# Reading the interface of a minibinder against a MarR family regulator

The starting design was a helical minibinder of 79 residues, set against a largely helical surface of a MarR family transcriptional regulator from Enterobacterales.

Target sequence: MQLMTFTELDVHIAETGRRSLATRLVFALADCLDARIQGIDLDDFEQLSGYTRTNIRAAASSLKDAGVIDIIYYRESDDGSGRSVLAESVGNRWVKQHYRLSRSIVELFKRS

Starting binder: MSISKRTIRRWYSEGKKDGELSEGFLEFFAISMLYVSYGDTPEADELAKKIKSMSYEELEELAEAVQDDEFDFSEYFNQ

The two are predicted to dock like this:
Amino acid sequence: MQLMTFTELDVHIAETGRRSLATRLVFALADCLDARIQGIDLDDFEQLSGYTRTNIRAAASSLKDAGVIDIIYYRESDDGSGRSVLAESVGNRWVKQHYRLSRSIVELFKRS
Amino acid sequence: MSISKRTIRRWYSEGKKDGELSEGFLEFFAISMLYVSYGDTPEADELAKKIKSMSYEELEELAEAVQDDEFDFSEYFNQ
């Protein structure tokens, strides 16, 4: 597998059409990596950043398609336990999103 | 919002301790700082073009200047 370069990462950030948002998201996830936290939920990034959910989802979708981040879709279990279960992506606003840096980007930042 | 700048500066500092930083990293660092500072504006796009044309040595000088809290990209490139 060919490793991603910082030049390629910059191109992918530009392709989002939302450079400031995408940059902030990538570095928020880099902070999670340093803190040994898995990643950040859409709801938490919205609160921290002030960007709209629509803009965040659009940037995240572009970064996922480029291999920069992973998106984990989940929802609360129907059994009332409070547990989370994996969900299919799209079409249901009750489905939550969790963002993580892809392995390629984790490796890129470790080599820097 | 200011948290992003602190994170970006930290990655620069940590990378520098490990040795010489690549041109790709230095360019990425400067562009990242530019856009979190200026947002998605035509002014930021113009300054990004200047950064992309810089030599390795120029990028190193810029990266060090950016560490100053009072640093301003627009002023830096007006000279």

Binder helix 1 laid T7, I8 and W11 against target F27, while its R10 formed salt bridges with target D31 and D34. Helix 2 placed F25 and F28 on target F6, S32 on F27, Y35 on R19 and V36 on R24. Beyond it, binder D40 hydrogen-bonded to the backbone of target R19 and S20.

All structures and effects of edits were computed predictions, not measurements. Each trial was compared with the working design, the best sequence up to that point.

## Trial 1

The complex bearing W to I at position 11, L to T at 21, F to M at 25 and D to T at 40 was predicted to be far looser than the starting one. The variant could not be placed reliably. Binder W11 had covered target F27, A30 and F109, so lost aromatic packing was a plausible cause, though no edit was isolated.

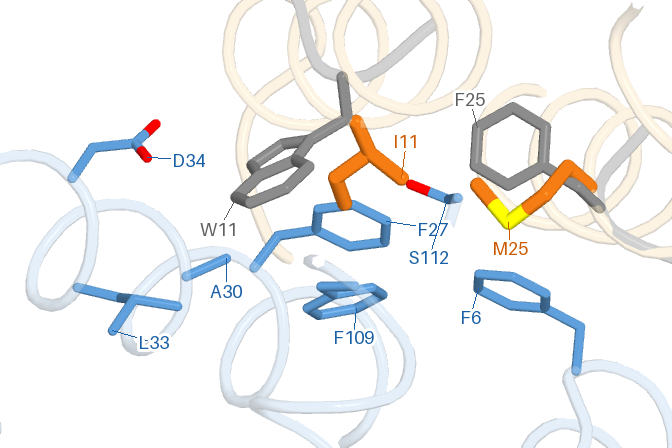
W to I at 11 and F to M at 25, overlaid on the earlier pose, with old side chains gray, new ones orange and target residues, including F6, F27 and F109, blue. Dashes in these pictures mark polar contacts in a single prediction; a bond that most other predictions lack is treated as absent in the text.

## Trial 2

With Y to S at position 35, the binder was expected to bind far less avidly. The tyrosine had rested on target R19, and no dependable pose emerged without it. Serine was probably too short to replace a ring lying against an arginine side chain.

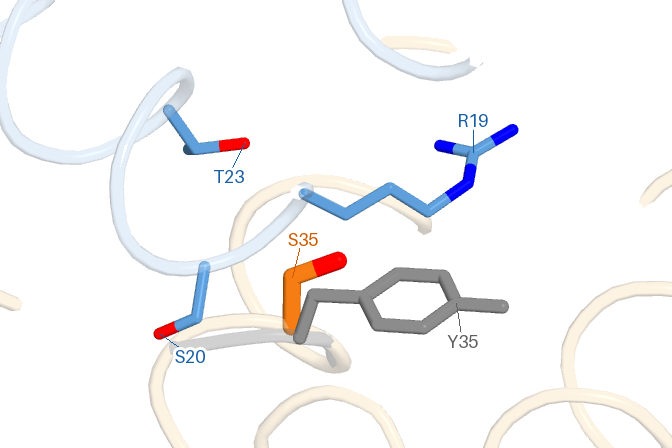
Y to S at 35, overlaid on the earlier pose, near target R19, S20 and T23.

## Trial 3

Modelled binding after T to V at position 7 was far better, and this variant became the working design. Valine gave up threonine's hydrogen bond to target D31 but still touched F27 and D31. The two side chains are similar in shape, so the site apparently preferred a methyl to a hydroxyl beside the aromatic ring.

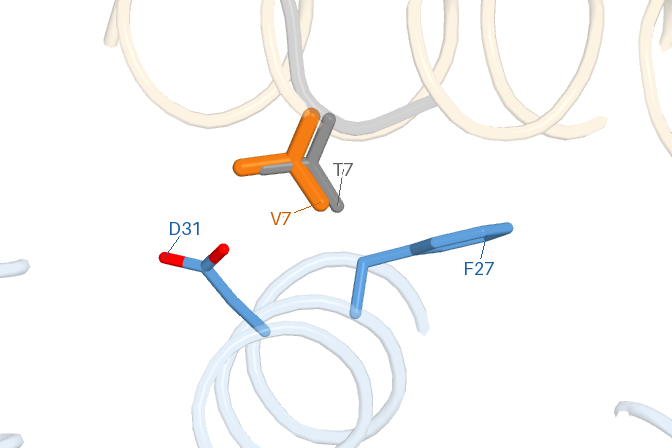
T to V at 7, beside target F27 and D31.

## Trial 4

Given I to H at position 3, E to R at 14, F to L at 29 and Y to F at 35, binding was expected to improve, and all four were carried forward.

Binder H3 gained a hydrogen bond to target D31, and binder L29 reached target F27. Binder R14 formed a salt bridge with target D34, where glutamate had offered a like charge. Binder F35 kept the tyrosine's contacts. The new interactions suited their partners chemically, but the credit could not be divided.

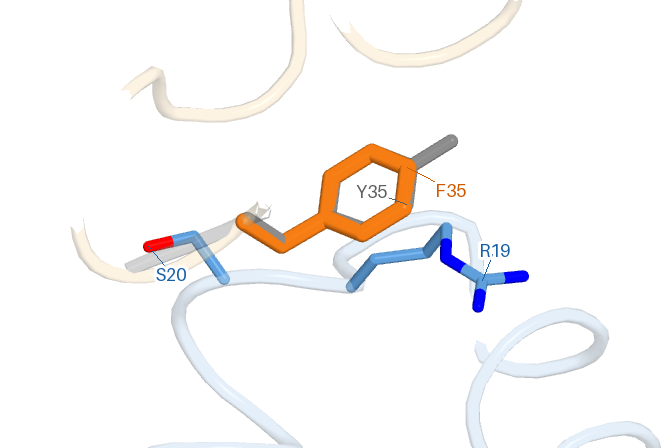
Y to F at 35, beside target R19 and S20.

## Trial 5

Predicted affinity for the variant with V to M at position 7, I to R at 8, R to V at 10 and D to A at 40 fell sharply. Its placement was uncertain. The edits may have crowded target F27 while removing the side chains that engaged target D31, D34 and the R19–S20 backbone.

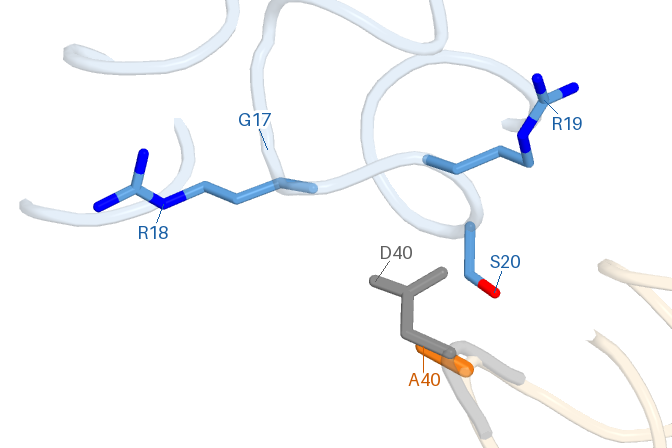
D to A at 40, with target G17 through S20.

## Trial 6

The complex bearing F to E at position 35 was predicted to be looser. Glutamate still lay against target R19 and kept the backbone hydrogen bond to S20, but binder D40 lost its contact with target R18 and its bond to R19. An opposite charge seemed a poorer partner for this arginine than a ring.

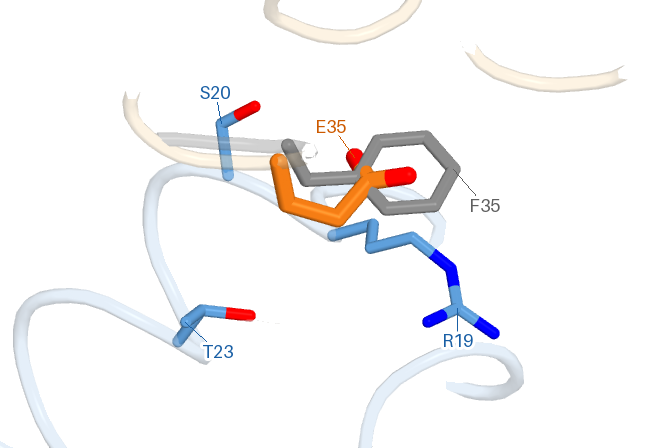
F to E at 35, near target R19, S20 and T23.

## Trial 7

With I to V at position 8, the binder was expected to bind far less avidly. Valine still touched target F27, but the hydrogen bond from binder H3 to target D31 disappeared. Removing a single carbon may have changed how helix 1 was seated.

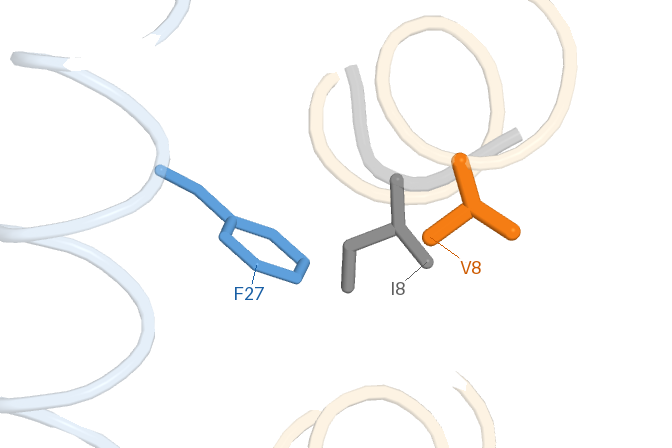
I to V at 8, beside target F27.

## Trial 8

Modelled binding after S to I at position 4 was on par with the working design, and the edit was not kept. Serine had only grazed target R24, whereas isoleucine met R24, F27 and A28. Binder H3 meanwhile lost its packing against target D31, which perhaps offset the added contact.

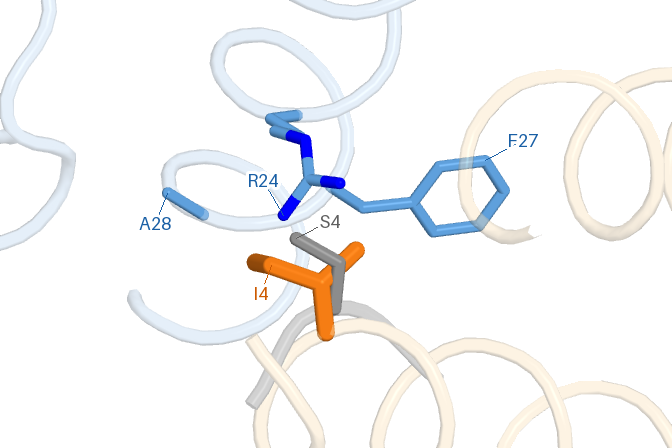
S to I at 4, near target R24, F27 and A28.

## Trial 9

Given S to W at position 4, G to F at 24, S to Q at 32 and F to A at 35, expected binding was greatly diminished. Binder W4 reached as far as target F45 and L48, and binder Q32 hydrogen-bonded to target D10 and T23. However, the ring at 35 was gone and binder H3 left target D31, losses that may have outweighed the gains.

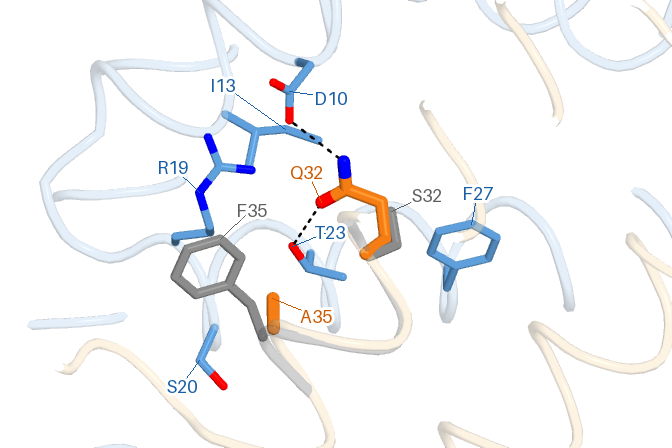
S to Q at 32 and F to A at 35, with target D10, R19, T23 and F27.

## Trial 10

Predicted affinity for the variant with W to M at position 11, F to M at 25, I to Y at 31 and D to Q at 40 went down. Binder M11 missed target A30 and L33, which tryptophan had covered. Binder Y31 met target D10, which lost its salt bridge to binder K52. Q40 still hydrogen-bonded to the target backbone, so the cost may have lain elsewhere.

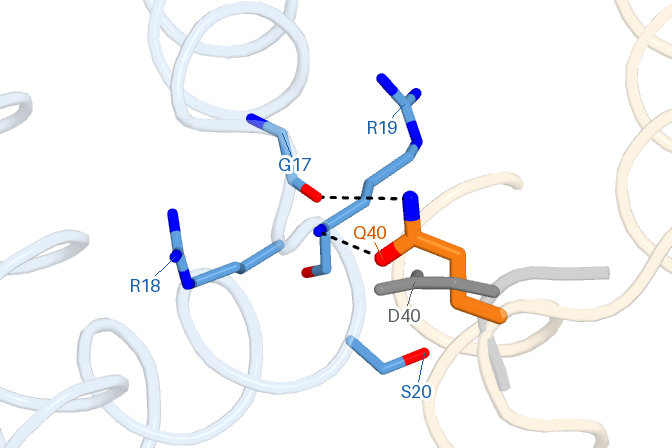
D to Q at 40, with target G17 through S20.

## Trial 11

The complex bearing I to V at position 8, I to E at 31, V to I at 36 and D to E at 40 was predicted to be far looser. No trustworthy pose was available to explain this. The edit at 8 had been costly alone, so the others could not be judged.

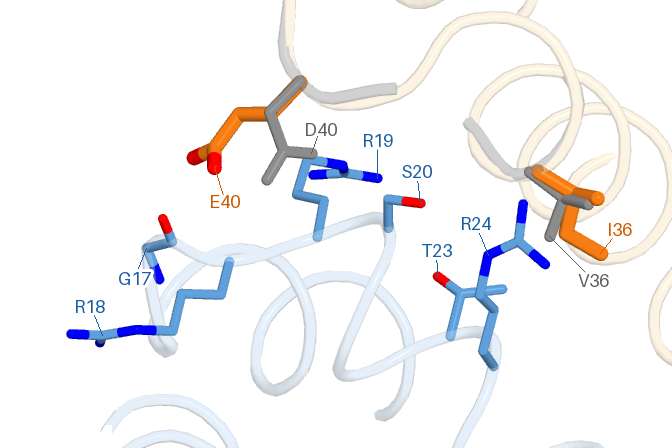
D to E at 40 and V to I at 36, overlaid on the earlier pose, near target R19, S20 and R24.

## Trial 12

With S to T at position 22, the binder was expected to bind about as avidly as before, and serine was retained. Neither side chain at this loop position made lasting contact with the target, which probably explained the indifference.

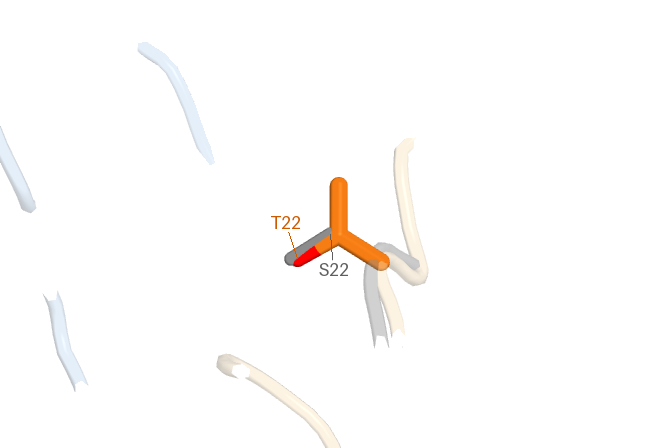
S to T at 22, with no target residue close enough to draw.

## Trial 13

Modelled binding after F to I at position 25, F to M at 28, V to M at 36 and D to L at 40 was far worse, and the pose was unresolved. Binder F28 had nestled among target F6, L9, I13 and F27. Losing both rings plausibly weakened this hydrophobic patch, while leucine could not supply aspartate's side-chain hydrogen bonds.

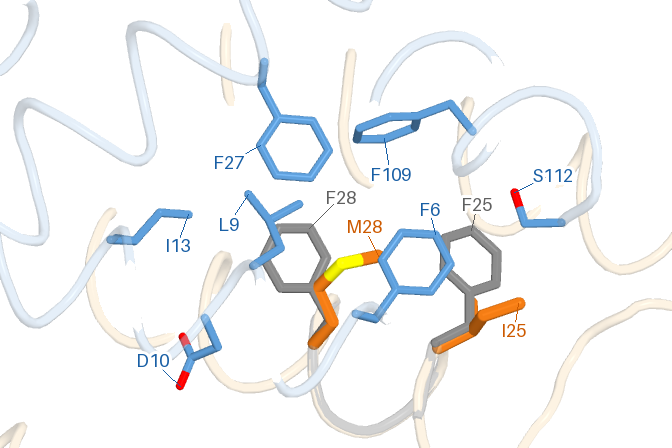
F to M at 28 and F to I at 25, overlaid on the earlier pose, near target F6, L9, I13 and F27.

## Trial 14

Given E to F at position 20, F to A at 35, V to L at 36 and G to A at 39, expected binding was much reduced. The edited positions kept their partners, but binder W11 shifted from target F27 toward D34. That shift or the missing ring at 35 may have contributed.

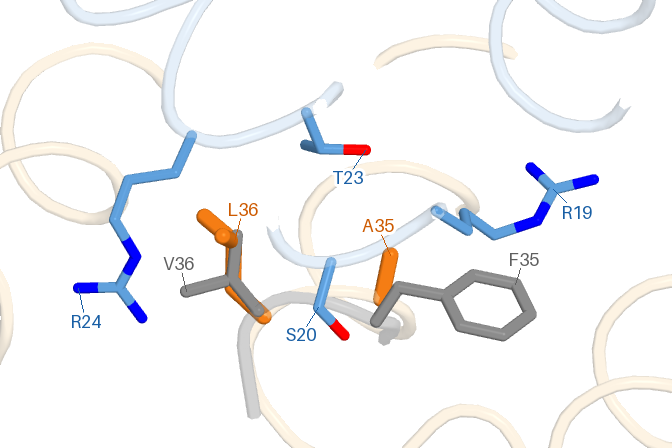
F to A at 35 and V to L at 36, with target R19, S20, T23 and R24.

## Trial 15

Predicted affinity for the variant with I to V at position 8, R to H at 14, L to K at 29 and D to E at 40 dropped steeply. No reliable arrangement emerged. Besides shortening residue 8 again, the edits probably sacrificed a salt bridge to target D34 and brought a charge near target F27.

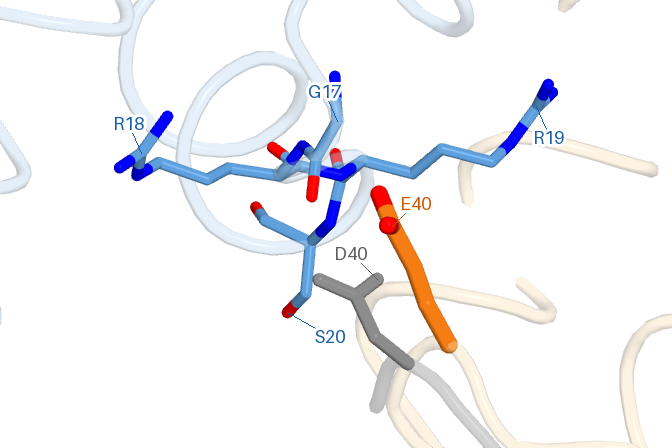
D to E at 40, overlaid on the earlier pose, with target G17 through S20.

## Trial 16

The complex bearing F to Y at position 35 was predicted to be about as tight as before, and phenylalanine stayed. Contacts with target R19 and S20 were unchanged, suggesting that the ring mattered and the hydroxyl did not. This reversal also implied that the gain in trial 4 came from among the other edits.

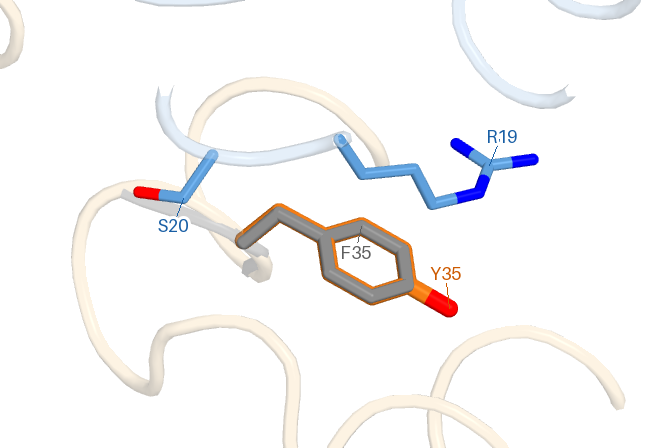
F to Y at 35, beside target R19 and S20.

## Trial 17

With S to V at position 32, the binder was expected to bind far less avidly. Valine touched target T23 as well as F27, but binder L29 lost target F27 and binder F25 lost target S112. The branched side chain may have wedged helix 2 out of position.

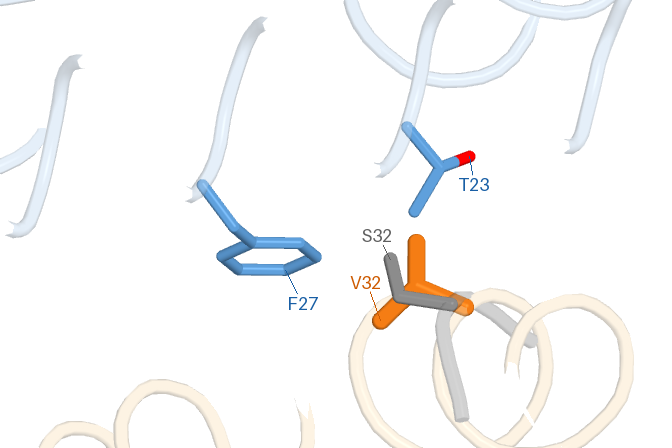
S to V at 32, beside target T23 and F27.

## Trial 18

Modelled binding after S to D at position 2, R to Y at 10, S to L at 32 and G to E at 39 was far worse. The binder's position was left in doubt. Plausible causes included extra bulk at 32 and removal of the arginine that bridged to target D31 and D34.

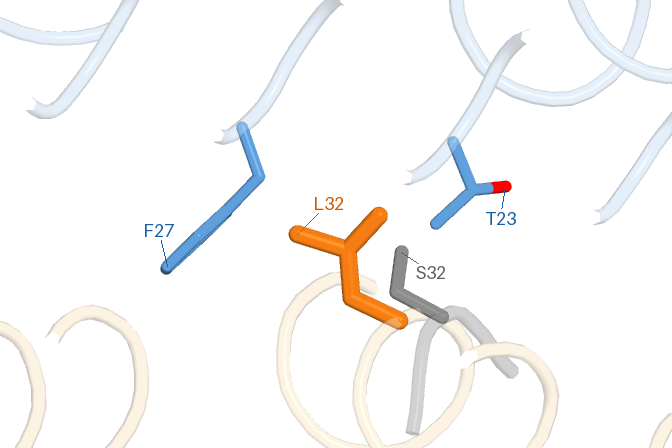
S to L at 32, with target T23 and F27.

## What the target wants

The best design combined T to V at position 7 with I to H at 3, E to R at 14, F to L at 29 and Y to F at 35. Its interface was confidently modelled, and its predicted binding was far better than at the start.

Final binder: MSHSKRVIRRWYSRGKKDGELSEGFLEFLAISMLFVSYGDTPEADELAKKIKSMSYEELEELAEAVQDDEFDFSEYFNQ

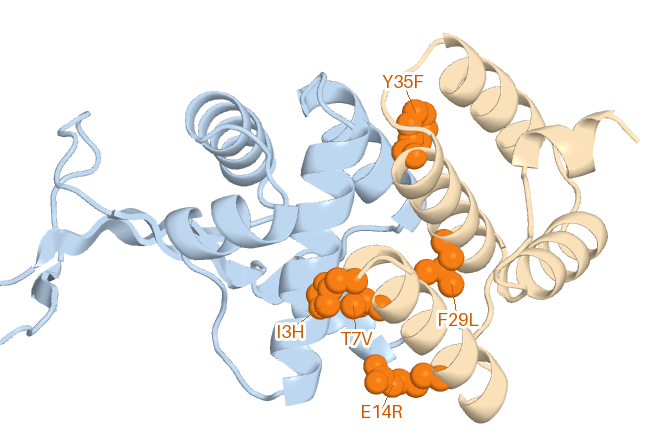
The whole final complex, with the target pale blue, the binder pale orange and side chains that differ from the start as orange spheres.

The predictions favored closely fitted hydrophobic packing around target F27, with valine at binder position 7, isoleucine at 8 and a small serine at 32. They also favored an aromatic ring at 35, either F or Y, against target R19. Single edits supported each of these preferences.

Contacts and combined edits gave less direct support for the rest. Binder W11, F25, F28 and L29 covered the hydrophobic surface around target F6 and F27. Binder H3, R10 and R14 supplied hydrogen bonding and positive charge for target D31 and D34, and binder D40 accepted hydrogen bonds from the target's R19–S20 backbone.

The predictions argued against shortening residue 8, enlarging residue 32 or removing the ring at 35, and against adding new contacts at the expense of established ones.